# Reshaping a nanobody against GDP-mannose pyrophosphatase

The target was a GDP-mannose pyrophosphatase from Bacteroidota.

Target sequence: MQKKWECLASETLADLKLFEARIDTLRNPKNGEEVKVTILTGNDSVNVLAITKKGTAVLVDNYRFGTASYLLELPGGMVDEGEDHQQAAKRELAEETGYSAKEWIYAGCVASNPVFMDSFVHHYLALGAAKTSGTDLDDAEDIEVREVPVEQVRKMLFNGEFMHPHTVSGVLRALEVLKPEK

Starting nanobody, numbered sequentially along the chain: EVQLVESGGGLVQPGGSLRLSCAASGFTISNADMSWVRQAPGKGLEWIGRIIGLDFTQYNPSLKSLVTISRDNSKNTLYLQMNSLRAEDTATYYCARGLSSGSRVKKLQRGSSAYWGQGTTVTVSS

All structures and binding outcomes here were computed rather than measured.

## CDR2 and the front of CDR3

The first design made F56Y+R104Y in the starting nanobody, the initial baseline. Binder Phe56 rested against target Phe120, while binder Arg104 had no steady partner. The variant was predicted to associate about as readily as the baseline, and was not kept. The new Tyr56 still met target Phe120, and binder Tyr104 lay against target Arg22 and hydrogen-bonded to it. Further hydrogen bonds appeared to target Gln86 and Asp118, so extra contacts did not guarantee a better prediction.

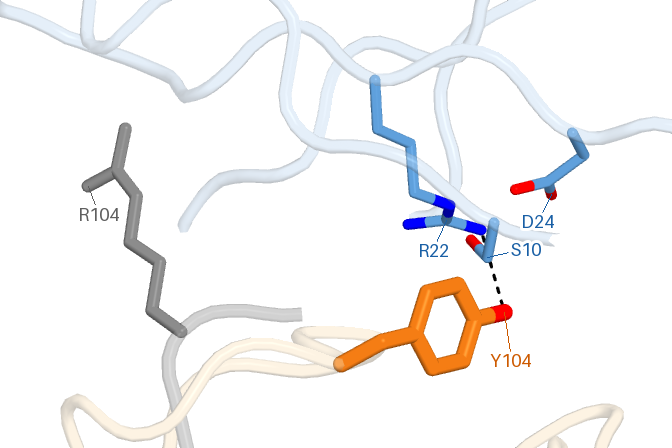
R104Y near target Ser10, Arg22 and Asp24, with the old binder laid onto the new pose, the old side chain gray, the new one orange and target residues blue. Dashes in these pictures mark polar contacts in a single prediction; the text counts only contacts that most of the models share.

Next came F56R+S100G, changing the same phenylalanine and a serine that grazed the target around Asp44 and Glu81. Relative to the baseline, the pair weakened the predicted association. No reliable pose emerged. A charge may suit target Phe120 poorly, or glycine may have loosened CDR3.

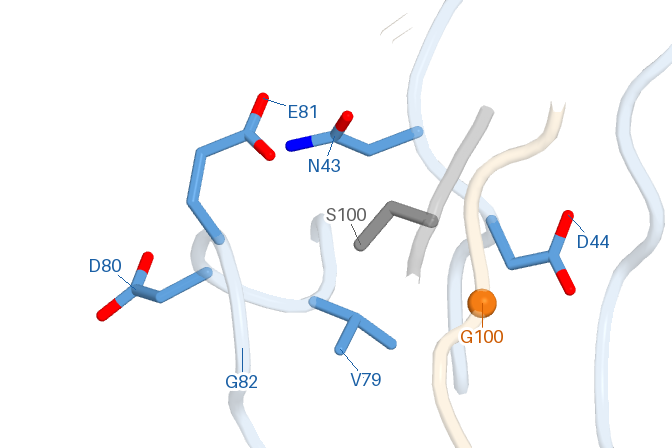
S100G beside target Asn43, Asp44 and Val79 through Gly82.

S101G+S103R replaced two CDR3 serines that brushed target Asp118, the first also skimming Thr41 and Gly42. Predicted affinity improved, and this became the baseline. In a shifted pose, binder Gly101 had no steady contact, while binder Arg103 lay against target Arg22 and Thr41. Binder Arg104 also reached that threonine, and binder Asp33 hydrogen-bonded to target His85. The added packing may have outweighed the repulsion between arginines, though glycine's flexibility could also have helped.

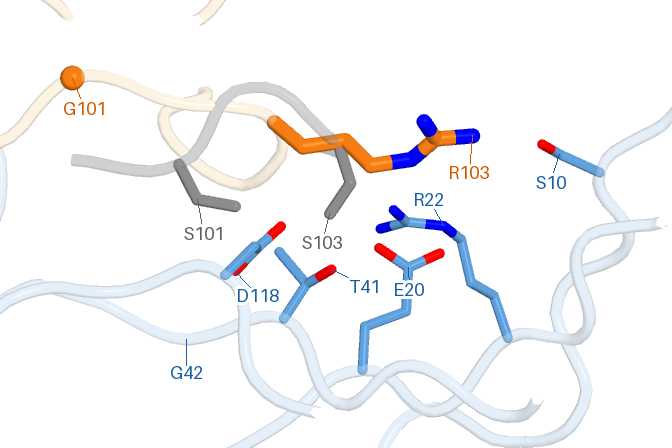
S101G+S103R among target Glu20, Arg22, Thr41 and Asp118.

N31D+F56I altered an asparagine at the edge of target Tyr106 and the ring resting on target Phe120. This variant was predicted to associate far more readily, and became the baseline, now carrying N31D+F56I+S101G+S103R. Both new residues kept much the same contacts, but the backbone of binder Ser112 gained hydrogen bonds to target Asp84 and Gln87. A smaller hydrophobic side chain might have let the nanobody settle better, although neither mutation can take the credit alone.

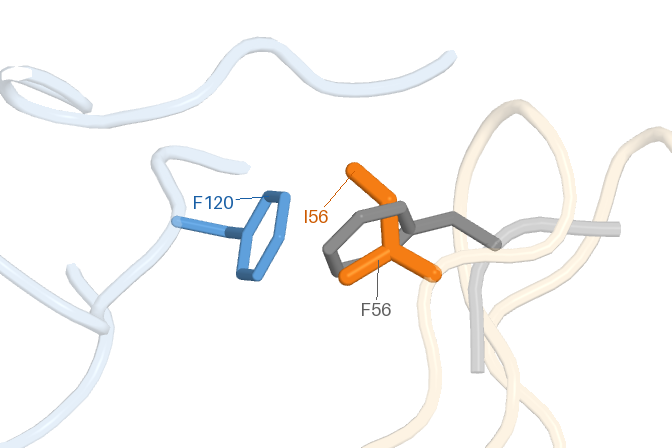
F56I against target Phe120.

## Around target Asp84 and His85

L54G+S112D changed a leucine with no steady contact and the serine whose backbone bonded to target Asp84 and Gln87. The mutations weakened the modelled association, so the baseline stayed. Binder Gly54 found no partner, and binder Asp112 only grazed the serine's former partners. Repulsion from target Asp84 is a plausible cause.

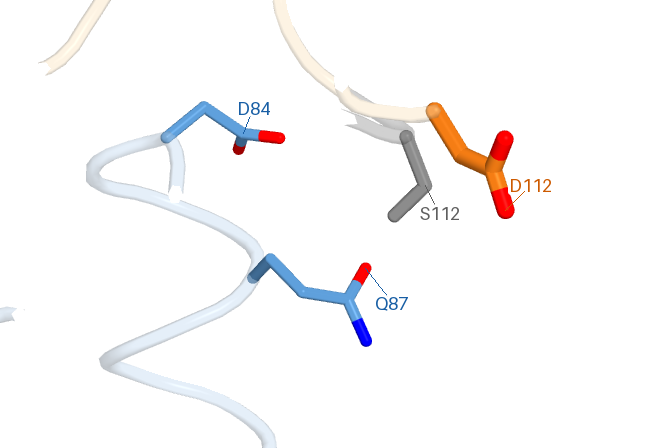
S112D beside target Asp84 and Gln87.

In D33T+K107R, the outgoing aspartate sat against target His85 and His122, close to the like charge of target Asp44. The lysine skimmed target Glu81. Predicted affinity declined from the baseline. Both replacements made only faint contact, and the pose moved. Binder Arg97 gained a salt bridge to target Asp84, but the backbone hydrogen bond between binder Gly98 and target His85 disappeared, as did packing by binder Arg50 and Arg103. Removing an apparent charge clash may have cost a useful fit against the histidines.

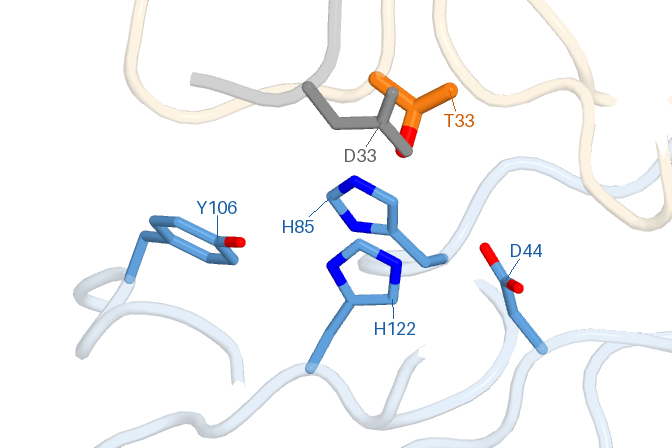
D33T among target Asp44, His85, Tyr106 and His122.

K107D+S113L reversed that lysine's charge near target Glu81 and replaced a serine that touched target Gln86 and bonded through its backbone to target Asp84. The variant was predicted to associate far less readily than the baseline. In a shifted pose, binder Leu113 met target Gly82 instead, and binder Ser112 lost its bond to target Asp84. Leucine may have been too bulky for this close approach, while binder Asp107 put one acid near another.

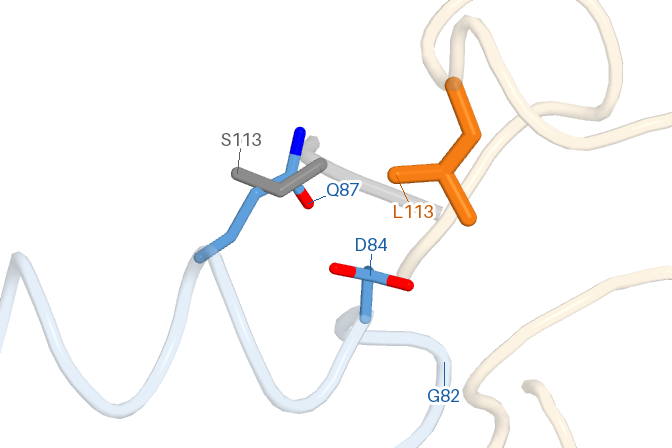
S113L near target Gly82, Asp84 and Gln87, with the old binder laid onto the new pose.

D33T+K106R revisited the aspartate against the target histidines, this time with a different lysine that brushed target Glu81. Relative to the baseline, the pair weakened the computed association. Binder Thr33 only grazed target His85, and binder Arg106 had no steady contact. Again the pose shifted and binder Gly98 lost its backbone bond. The repeated pattern suggests D33T was responsible, though it was never tested alone.

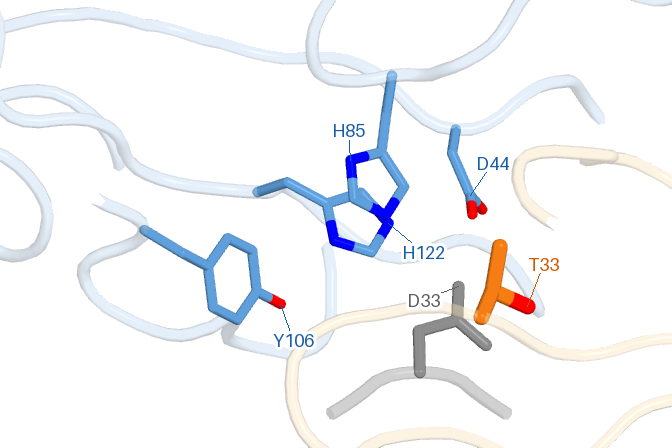
D33T with target Asp44, His85, Tyr106 and His122.

## The Cys109 and Phe120 patch, and the far end of CDR3

I52V+S112D shortened an isoleucine that spanned target Cys109 and Phe120, and again replaced the serine bonded to target Asp84 and Gln87. Expected affinity fell below the baseline. Binder Val52 reached only the phenylalanine, and binder Asp112 had no steady contact. Lost hydrophobic packing and lost hydrogen bonds could both have contributed.

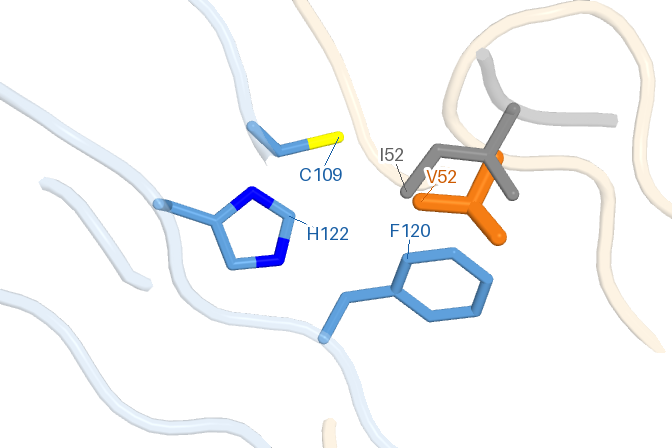
I52V beside target Cys109, Phe120 and His122.

I52V+Q109K paired the same shortening with a change to a glutamine lying against target Gly82. This design was predicted to associate less readily than the baseline. Valine again fell short of target Cys109, binder Lys109 found no steady partner, and binder Ser112 and Ser113 lost their backbone hydrogen bonds. Isoleucine's extra carbon seems useful, and the glutamine may have helped seat the end of CDR3.

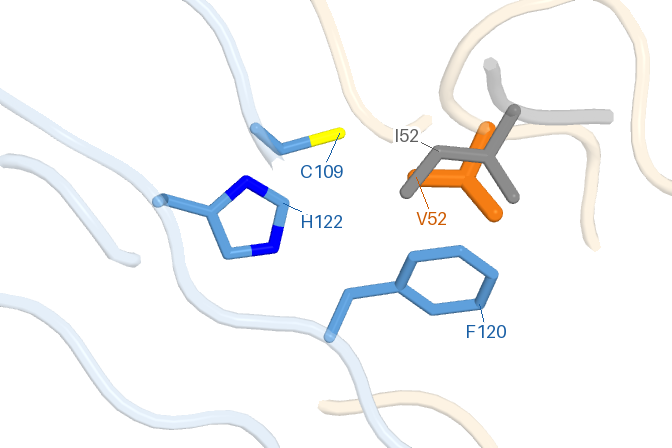
I52V with target Cys109, Phe120 and His122.

G53P+K106R changed a CDR2 glycine without a steady contact and a lysine at the fringe of target Glu81. The mutations weakened the predicted association relative to the baseline. Binder Pro53 touched target Cys109, and the backbone of binder Arg106 bonded to target Glu81. However, binder Ile52 left that cysteine, binder Arg50 left target Phe120, and binder Ser112 lost its bond to target Gln87. A rigid proline may have reshaped CDR2 at its neighbours' expense.

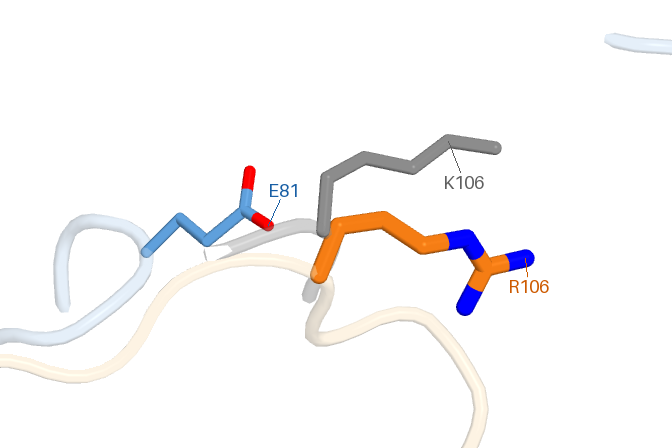
K106R beside target Glu81.

I56F+S113G restored the original ring where isoleucine met target Phe120, and removed the side chain of the serine contacting target Asp84 and Gln86. Predicted affinity dropped far below the baseline. Binder Phe56 still met target Phe120, but binder Gly113 made only glancing contact. The pose shifted, and despite new contacts elsewhere, binder Asp33 and Arg50 lost their packing. The larger ring, a floppier CDR3 or both may have unseated the nanobody.

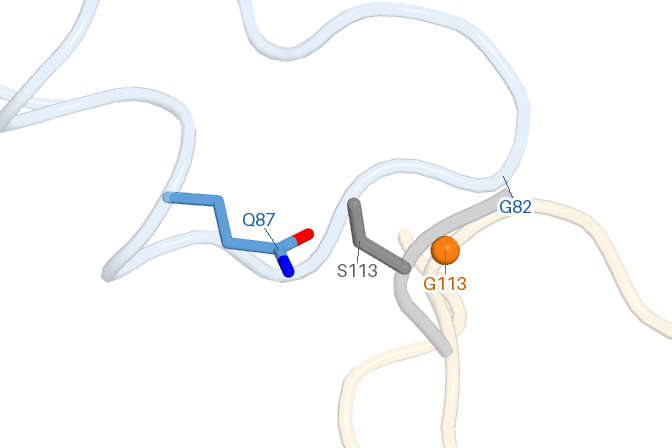
S113G near target Gly82 and Gln87, with the old binder laid onto the new pose.

## Arginines and glycines across the interface

R103T+K107F replaced the arginine lying on target Arg22 and Thr41 and a lysine skimming target Glu81. The variant was predicted to associate less readily than the baseline. Binder Thr103 hydrogen-bonded to target Asp118, and binder Phe107 gained packing and a backbone bond with target Glu81, while binder Arg50 slipped off target Phe120. The long arginine's packing may have been worth more than relief from its charge clash.

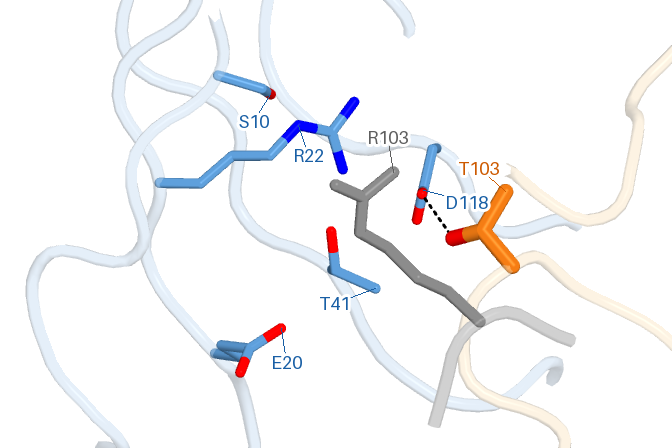
R103T among target Glu20, Arg22, Thr41 and Asp118.

G98T+G111L added side chains to two glycines. The first shared a backbone hydrogen bond with target His85, and the second brushed target Gly82, Asp84 and Gln87. Relative to the baseline, the pair greatly weakened the modelled association. There was no dependable pose to explain why, but either site may need glycine's small size or backbone freedom.

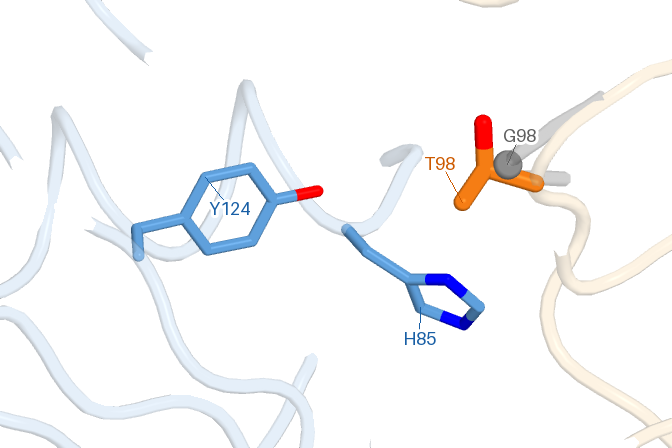
G98T near target His85 and Tyr124, with the variant laid onto the earlier design's pose.

S30R+G111D changed a CDR1 serine with no steady partner and that same glycine near target Asp84. Computed affinity declined from the baseline. Neither new residue held a contact, and binder Arg103, Gln109 and Ser112 each lost an interaction. The acidic stretch of the target may have pushed the aspartate away, taking part of CDR3 with it.

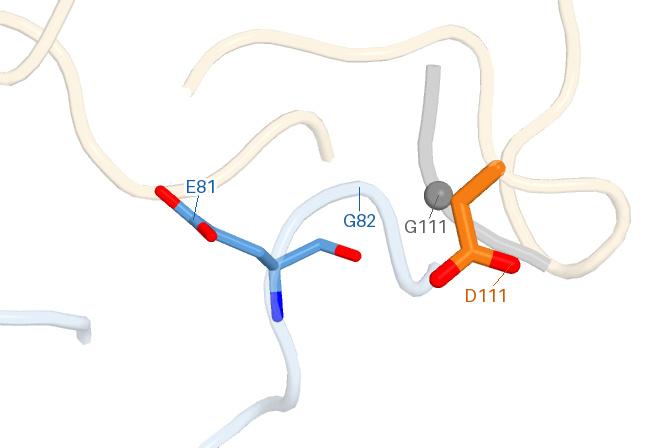
G111D near target Glu81 and Gly82, with the old binder laid onto the new pose.

R50Y+R103D exchanged two arginines. The first formed a salt bridge with target Asp44 and leaned on Phe120, while the second lay on target Arg22 and Thr41. The variant was predicted to associate far less readily than the baseline. It had no reliable pose, so the loss of the salt bridge and packing is only a likely explanation. Offering target Arg22 an opposite charge did not rescue the pair.

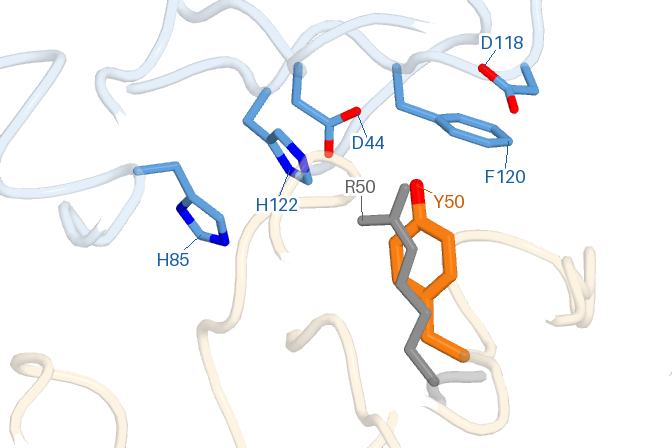
R50Y among target Asp44, His85, Asp118, Phe120 and His122.

## The whole interface

The best design carried N31D+F56I+S101G+S103R. It was predicted to bind far better than the start, with moderate confidence in the modelled interface.

Final sequence: EVQLVESGGGLVQPGGSLRLSCAASGFTISDADMSWVRQAPGKGLEWIGRIIGLDITQYNPSLKSLVTISRDNSKNTLYLQMNSLRAEDTATYYCARGLSGGRRVKKLQRGSSAYWGQGTTVTVSS

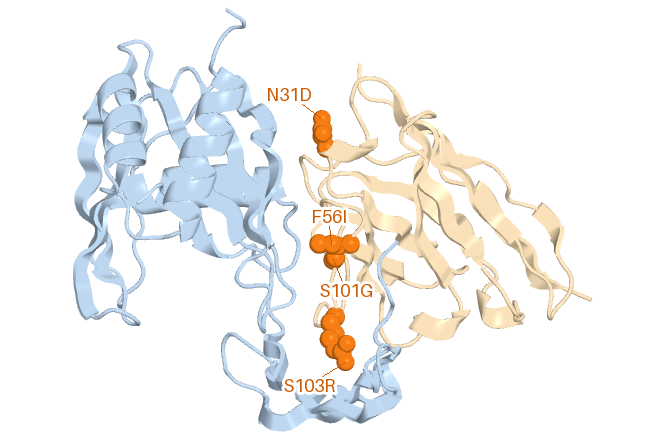
The final complex, with the target pale blue, the binder pale orange and side chains that differ from the start as orange spheres.

Because mutations came in pairs, preferences at single positions remain inferences. Around target Phe120, the predictions favored aliphatic packing from binder Ile56 and from Ile52, which also reached target Cys109. Binder Arg50 joined that patch and paired with target Asp44, while binder Gln58 bonded to the backbone of target Asp118. At target His85, they favored binder Asp33 despite a nearby like charge, along with Gly98 for a close backbone bond.

In CDR3, the predictions favored long arginines against target Thr41, with binder Arg103 also lying on target Arg22 and binder Arg104 forming a salt bridge with target Asp15. Farther along, they favored binder Gln109 on target Gly82, followed by small residues: Gly111, then Ser112, Ser113 and Ala114, whose backbones bonded to target Asp84.

The predictions went against designs with acids at binder positions 111 or 112, bulk at 98, 111 or 113, glycine at 113, proline at 53, arginine at 56, threonine at 33, valine at 52, or replacements for Arg50 and Arg103. Above all, they favored preserving this packing and these backbone bonds over adding a contact or removing a charge clash.